Student: Here are the target, an ABM domain-containing protein from Acidobacteriota, and an antibody Fv.

Target: MFVALWEFEVKPGCEERFQKVHGPEGDWAKLFRSDANYQETRLLHDPEHPAMFLTLDFWASQQAYETFMTSHAAEYERLDAEGEKSTLRERKIGWFEQVDS

Starting design: VH: QVQLQQSGPGLVKPSQTLSLTCGISGDSISRSTAAWNWLRQSPSRGLEWLGRTYYSGKWFNDYAVSMKSRITINPDTSRNQFSLQLNSVTPEDTAVYYCARFAYLDDDDDDTLEVVWGRGTLVTVSS VL: QSVLTQPPSASGTPGQRVTISCSGSSSDVSGSKVNWYQQVPGKPPKLLIYYNDKRPSGVSDRFSGSKSGTSASLAISGLQSEDEADYYCEAYESLGTALVFGGGTKLTVL

Here is the predicted structure of the unmutated complex.
């Protein structure tokens, strides 16, 4: 299981709009669901710092994720540009693989 | 037109608590699209952000990591003001202290940031 | 704590164009919106540019901002004597919600 992990600082007052777009039923998840290798998106926030969010996007493999991003670059860029209107800062934490137990 | 009025003592002895207040006119401290900040400025350290308070269903605080152990910022909704308390001060805390309103305004096709600063209060920490 | 690097001074003659750079270590600038402030001696800072390249109402279009990679730039065209001031960049620190400022640039109009 491959995971793309992002951290965001959201503008005060934009938290609900950010959650709607980046949540598991939001525009990003809808774009990703067109690919069978996409698993899910999880949206986390810090309850003591409500402007701070993490998104975790789960995919079958890193290769599947990279292939999708190449194939859908224009759609990705459009959603990214729209999402930046709600944020002050966006940081890629990294790409991770789930450790099997 | 939003204005900020700062008040508090300008001289504090080492190890004591620095205490400042910022009054707000022309806006409500409970506006969810604004954050109420304290900053300071000194020749040796430049401009430093200390922390903020803001309302989002309840009151939240964010503090600079270097300040977390000594700082408290409190809103006072009945007086429409917010305060800074900085404990255990040293001469390195000597600075001009500013309060500031950062308003994150969202229109259909325009993102706007408005920033209003108080006039500043020189606080000297000296024995 | 992160620091944004600015040249300590800049100068120009009336009518010229001056640029002031702002660079940060790692991701402080590349992932963050950058704001710029003008400070006249004895007064508080004033917002000059926000969100990389936007101007507040009432700020002259002689001021412009840009961001590329880990660097941001403030440009002042048609330099005037009243532009003599200190200029600070500001970004959001990659660890949490902290604001971080550059060291400031003193602009002299010759």
């Amino acid at each position: 299981m491959f995971v793309a992990l992002w951290e965001f600082e959201v503008k005060p007052g934009c938290e609900e709009r950010f959650q709607k777009v980046h949540g598991p039923e939001g525009d990003w998840a809808k774009l990703f669901r067109s690919d069978a290798n996409y698993q899910e998106t999880r949206l986390l926030h810090d309850p003591e710092h409500p402007a701070m969010f993490l998104t975790l996007d789960f995919w079958a493999s890193q290769q599947a994720y990279e292939t999708f991003m190449t194939s859908h670059a224009a759609e990705y860029e459009r959603l990214d540009a729209e999402g930046e209107k709600s944020t002050l800062r966006e940081r890629k934490i990294g790409w991770f693989e789930q450790v099997d137990s | 037109q939003v204005q900020l009025q700062q008040s508090g003592p300008g001289l504090v002895k080492p190890s004591q608590t620095l205490s400042l207040t910022c009054g707000i006119s022309g806006d409500s401290i409970s506006r969810s699209t604004a954050a109420w900040n304290w900053l300071r400025q000194s020749p040796s350290r430049g401009l430093e952000w200390l922390g903020r308070t803001y309302y989002s269903g309840k009151w939240f605080n964010d503090y600079a990591v270097s300040m977390k152990s000594r700082i408290t910022i409190n809103p006072d909704t009945s007086r429409n003001q917010f305060s800074l308390q900085l404990n255990s001060v040293t001469p390195e805390d000597t600075a001009v202290y500013y309060c500031a309103r950062f308003a994150y305004l969202d229109d259909d096709d325009d993102d706007t940031l408005e920033v209003v600063w108080g006039r500043g209060t020189l606080v000297t920490v000296s024995s | 704590q992160s620091v944004l690097t600015q040249p300590p001074s800049a100068s120009g003659t009336p009518g010229q164009r001056v640029t002031i750079s702002c660079s940060g270590s790692s991701s402080d600038v590349s992932g963050s919106k950058v704001n710029w402030y003008q400070q006249v001696p004895g007064k508080p800072p004033k917002l000059l540019i926000y969100y990389n390249d936007k101007r507040p109402s009432g700020v002259s279009d002689r001021f412009s901002g840009s961001k590329s990679g880990t660097s941001a730039s403030l440009a002042i065209s048609g330099l005037q004597s009243e532009d003599e001031a200190d200029y600070y960049c500001e970004a959001y620190e990659s660890l949490g919600t902290a604001l971080v400022f550059g060291g400031g640039t003193k602009l002299t109009v010759l």

How does the antibody sit?

Tutor: Every structure and outcome here is computed, not measured. Numbering runs sequentially along each chain; binder residues carry VH or VL, and the rest are the target's. VH Y104 rests against K11, P12 and L88, while VH D106 and VH D111 form salt bridges with R17 and K11. VH Y54 and VH F60 cover P50. The light chain follows the strand from L88 to R91, with VL K33 and VL G31 pairing backbone to backbone with L88 and E90.

Student: What does VL Y92->R do?

Tutor: Predicted binding is improved. Arginine lies against L88 and R89 as tyrosine did, but its positive tip adds a salt bridge to E9, the likely source of the gain. This variant becomes the template, the design that further mutations build on.

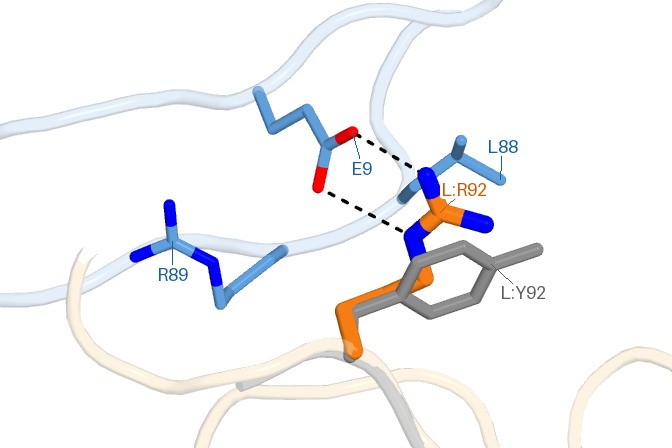
VL Y92->R near E9, L88 and R89, with the old side chain gray, the new one orange and target residues blue. Only one of the repeated predictions is pictured each time, with dashes for its possible hydrogen bonds; the text counts only contacts that most of the models share.

Student: And VH S32->P / VH Y54->F / VL R92->Y?

Tutor: Predicted affinity decreases. The VH positions keep their contacts with G13 and P50, so the lost E9 salt bridge is the main suspect, though it isn't isolated.

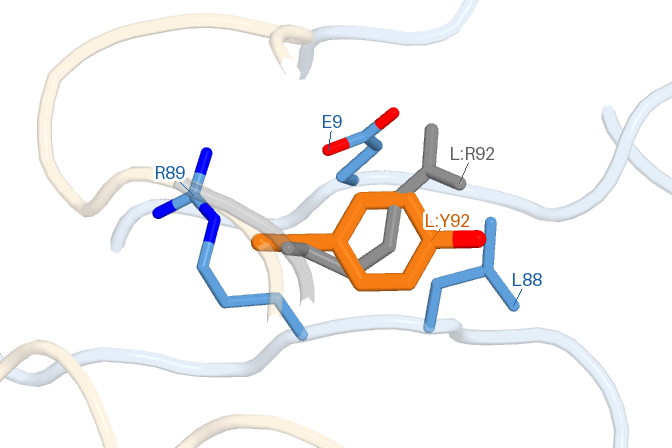
VL R92->Y beside E9, L88 and R89.

Student: What about VH S32->T?

Tutor: Predicted binding is unchanged. Either residue bonds to G13 through its backbone, which an extra methyl need not disturb.

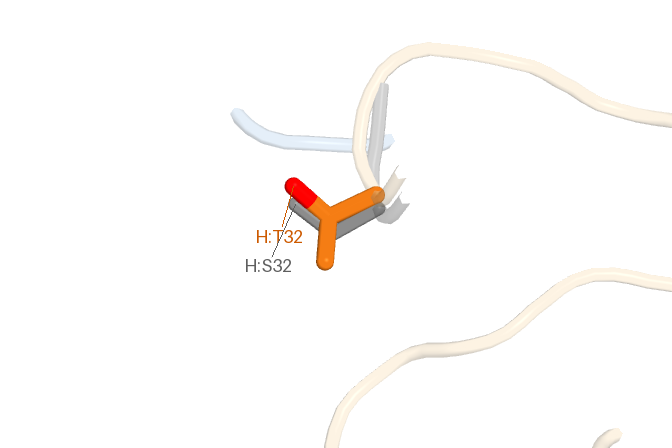
VH S32->T, with no target residue close enough to draw.

Student: How does VL T97->L fare?

Tutor: Predicted affinity stays about level. Leucine keeps the contacts with E9 and M52 and also reaches H49, without evident benefit, so threonine stays.

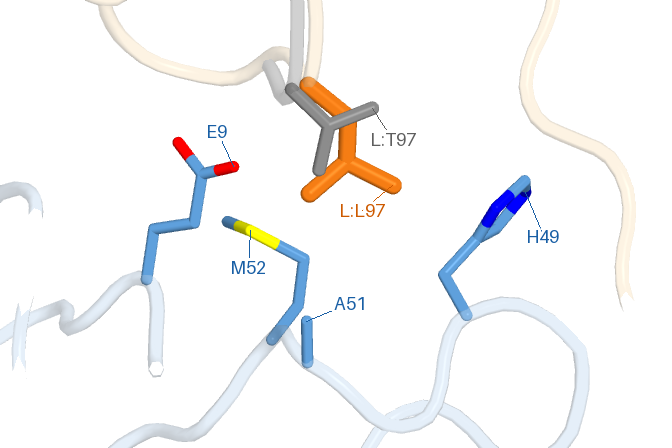
VL T97->L among E9, H49, A51 and M52.

Student: And VL K33->Y / VL R92->Y / VL T97->D?

Tutor: Predicted binding is greatly reduced, and the antibody cannot be placed reliably, so its new contacts are unknown. Plausibly it misses the lysine's hydrogen bonds to the E84 and T87 backbone and the arginine's salt bridge, while aspartate could repel E9.

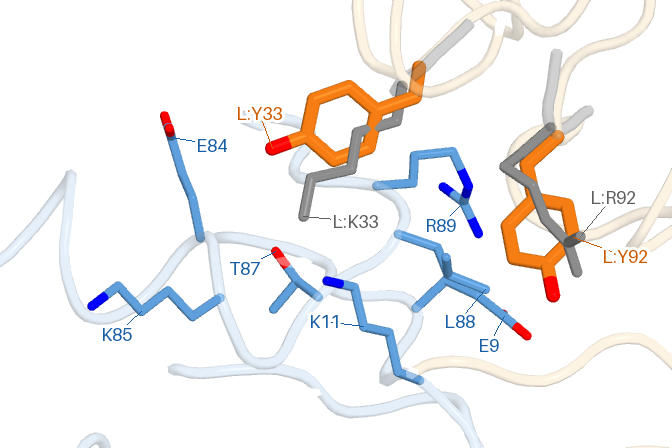
VL K33->Y / VL R92->Y with nearby E9, K11, E84, T87 and L88.

Student: What happens with VH T112->Y / VL R92->Y / VL E93->G?

Tutor: There is little change in predicted binding. VH 112 has no lasting contact either way. The E9 salt bridge goes, as do the VL T97 contacts and the backbone bonds from VL 93 and VL G96 to R89, although VL Y92 gains one. The contacts don't explain this tolerance, but the bridge is apparently not always essential.

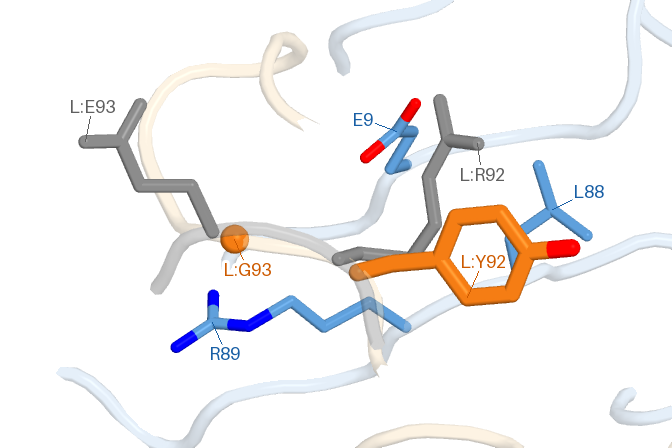
VL R92->Y / VL E93->G near E9, L88 and R89.

Student: And VH R52->L?

Tutor: Predicted affinity holds steady. In the template this arginine also pairs with E9, whereas leucine makes no stable contact. Perhaps VL R92 is partner enough for that carboxylate.

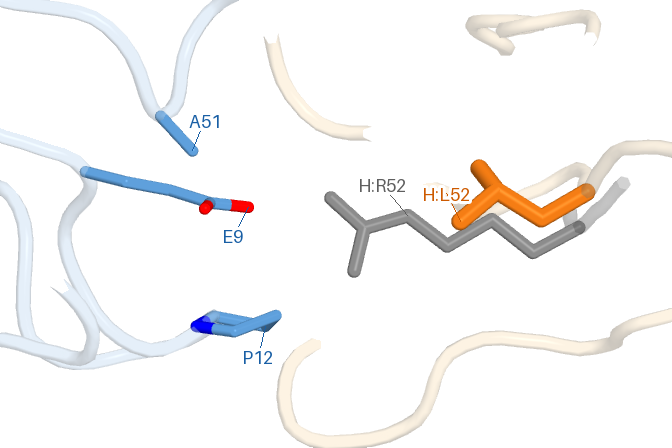
VH R52->L with E9, P12 and A51.

Student: What does VL T97->G do?

Tutor: It leaves predicted binding unchanged. Glycine only grazes E9 and M52, and VL G96 loses its bond to R89, suggesting that these contacts contribute little with threonine there.

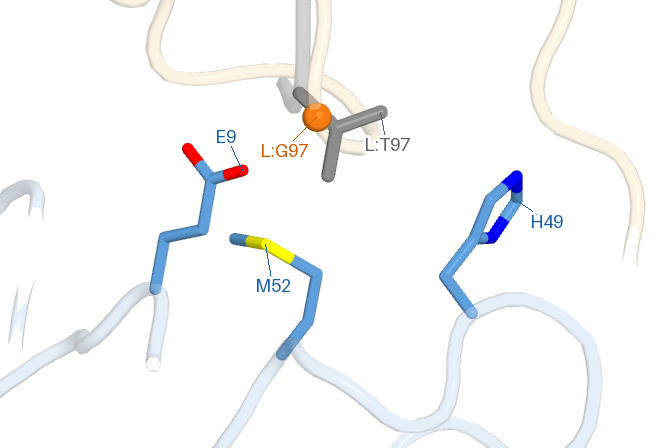
VL T97->G near E9, H49 and M52.

Student: How about VH F60->Y / VL G31->D / VL E93->S?

Tutor: Predicted affinity increases, and all three mutations enter the template. VL D31 keeps the backbone pairing with E90, adds a salt bridge to R89 and leans against E90 and R91. VH Y60 retains P50 but loses E48, while VL 93 and VL G96 lose backbone bonds to R89. An acid beside the strand's arginines is the likeliest explanation, though the mutations aren't separated.

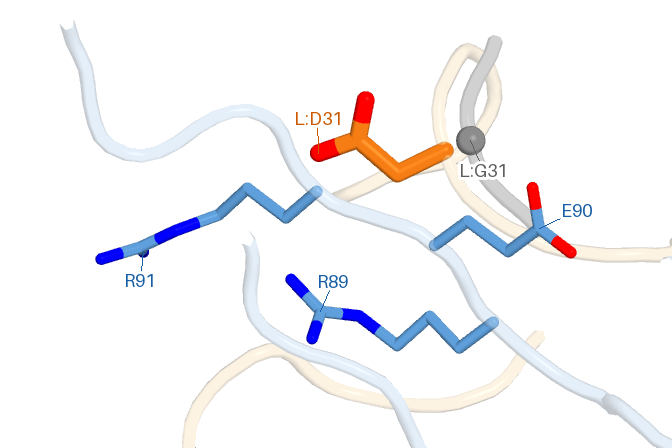
VL G31->D beside R89, E90 and R91.

Student: And VH T33->L / VL D31->E / VL R92->K?

Tutor: Predicted binding is reduced. The salt bridges to R89 and E9 survive, and VH L33 settles against G13. Elsewhere, the heavy chain loses hydrogen bonds to G13 and H49 and gains contacts with P12 and E15. That shift or the altered bridge geometry could be responsible.

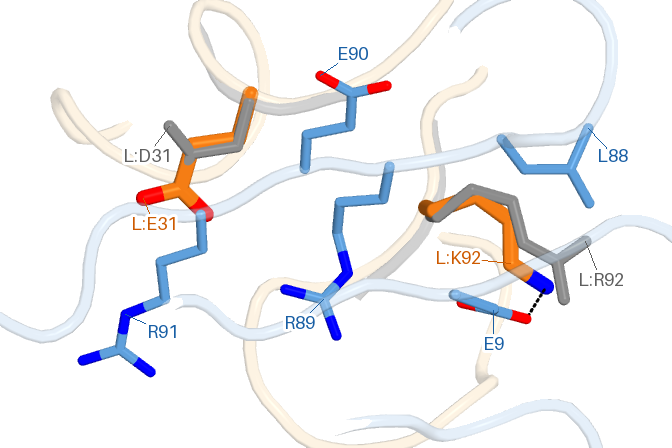
VL D31->E / VL R92->K with E9 and residues L88 to R91.

Student: What about VH D106->S?

Tutor: Predicted affinity is much the same. A backbone hydrogen bond to R17 replaces the salt bridge, so this charge seems dispensable.

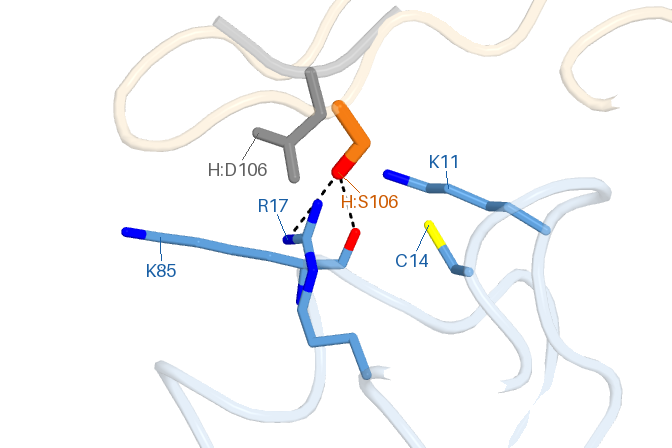
VH D106->S near K11, C14, R17 and K85.

Student: And VH D109->N / VL D28->L / VL S94->T?

Tutor: Predicted affinity decreases sharply. The neutral amide gives up a salt bridge to K85, and VH D62 loses its bond to H49. VL T94 sits closer against R89, which also gains backbone bonds. VL 28 has no stable contact before or after, so leucine might instead upset its own loop. The contacts identify no single cause.

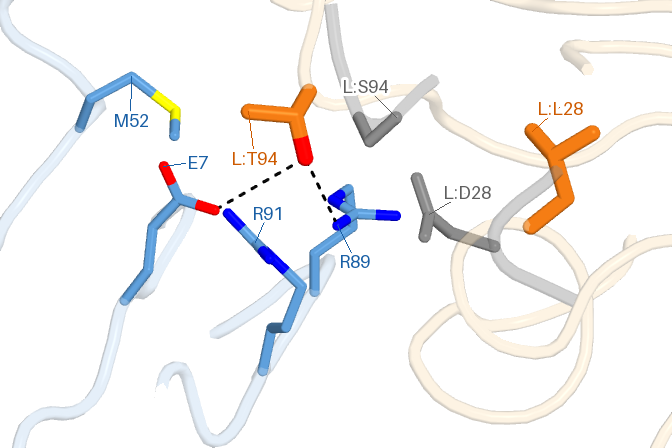
VL S94->T / VL D28->L with E7, M52, R89 and R91.

Student: What does VL T97->I do?

Tutor: Predicted binding is improved, and isoleucine joins the template. It touches E9 and M52 just as threonine did. Nearby, VL D28 and VL R92 gain backbone bonds to R89 and VL D31 closes against it, while VH Y54 leaves P50. Since leucine gave no gain, being both nonpolar and beta-branched may help isoleucine seat the loop.

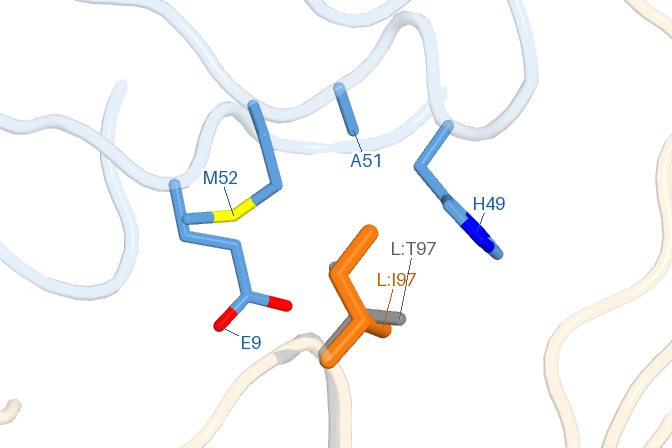
VL T97->I among E9, H49, A51 and M52.

Student: How does VH T33->P / VL K33->Y / VL R92->Y fare?

Tutor: Predicted binding is strongly reduced. VH P33 meets G13, but VH S32 loses its bond there. VL Y33 keeps the backbone pairing with L88 without lysine's bonds to E84 and T87. VL Y92 drops the E9 bridge, although VH R52 forms one. Because VL R92->Y was tolerated once, losing the lysine may matter more.

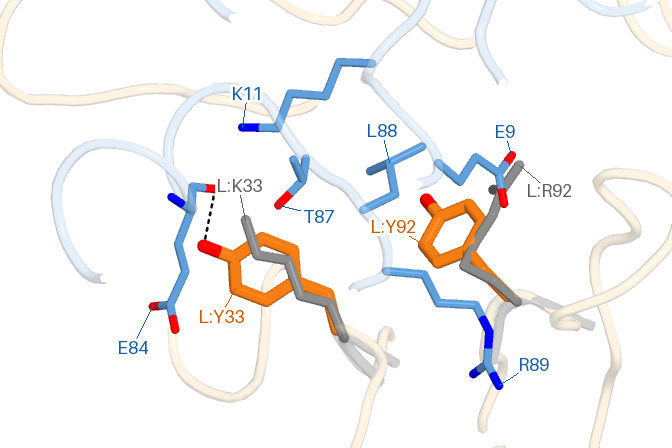
VL K33->Y / VL R92->Y near E9, E84, T87, L88 and R89.

Student: And VH T112->Y / VL D31->G / VL I97->T?

Tutor: Predicted affinity decreases. VH 112 still makes no lasting contact, and VL T97 still meets E9 and M52. Glycine preserves only the E90 backbone pairing, and R89 loses its salt bridge and the bonds from VL D28 and VL R92. A looser hold on R89 is the probable cost.

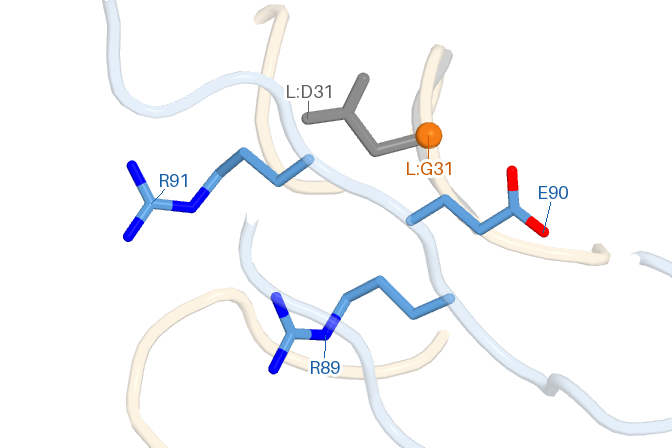
VL D31->G beside R89, E90 and R91.

Student: What about VH D109->E / VL K33->L / VL R92->A?

Tutor: There is a large decrease in predicted affinity. Either acid at VH 109 merely brushes K85. Leucine's side chain cannot hydrogen-bond to E84 or T87, alanine cannot bridge to E9, and VL D31 loses its bridge to R89. These losses probably add up.

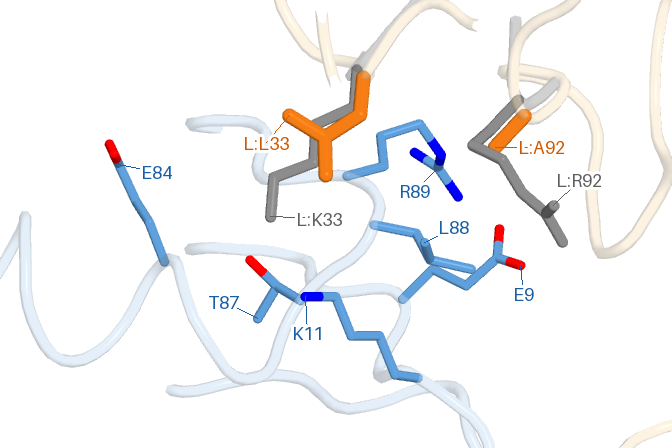
VL K33->L / VL R92->A with E9, E84, T87, L88 and R89.

Student: And VH A35->V / VL I97->L / VL A98->G?

Tutor: Predicted binding is essentially unchanged, so the template stays. Valine makes fuller contact with P12, leucine trades E9 for H49 while keeping M52, and VL 98 remains unengaged. New heavy-chain contacts with E9, E48 and P50 may offset lost backbone bonds to G13 and R89.

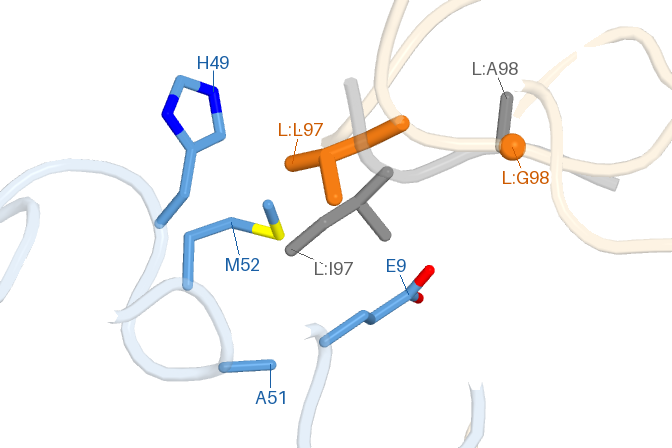
VL I97->L / VL A98->G near E9, H49, A51 and M52.

Student: Which design is best overall?

Tutor: The one carrying VH F60->Y / VL G31->D / VL Y92->R / VL E93->S / VL T97->I. Its predicted binding is greatly improved over the start, and its interface is modelled with confidence.

Final design: VH: QVQLQQSGPGLVKPSQTLSLTCGISGDSISRSTAAWNWLRQSPSRGLEWLGRTYYSGKWYNDYAVSMKSRITINPDTSRNQFSLQLNSVTPEDTAVYYCARFAYLDDDDDDTLEVVWGRGTLVTVSS VL: QSVLTQPPSASGTPGQRVTISCSGSSSDVSDSKVNWYQQVPGKPPKLLIYYNDKRPSGVSDRFSGSKSGTSASLAISGLQSEDEADYYCEARSSLGIALVFGGGTKLTVL

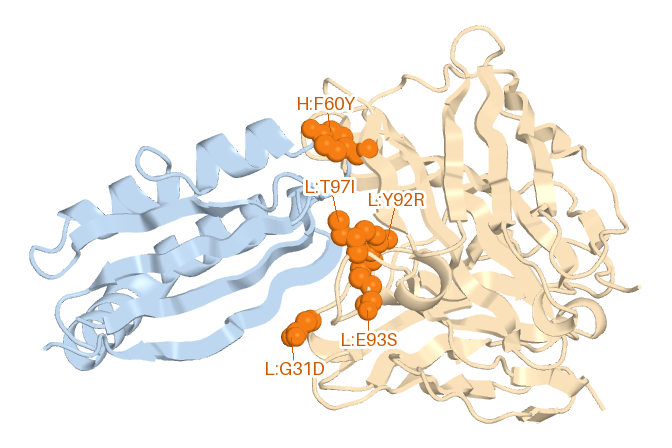
The whole final complex, with the target pale blue, the binder pale orange and side chains that differ from the start as orange spheres.

Student: So what does this target want from a binder?

Tutor: The predictions favor a light chain that pairs with the backbone of L88 and E90 and matches the charges around it: arginine at VL 92 for E9, and aspartate at VL 31 for R89. They favor isoleucine at VL 97 against M52, though other residues fit there. Keep lysine at VL 33 for the E84 and T87 backbone, despite the like charge of nearby K11. On the heavy chain, the favored design keeps aromatics against P12 and P50, while the charges of VH R52 and VH D106 each look optional.

The predictions argue most consistently against replacing VL K33 and VL R92 together with uncharged residues. They also disfavor VH D109->N / VL D28->L / VL S94->T as a set, and warn against assuming a variant is safe because its salt bridges survive.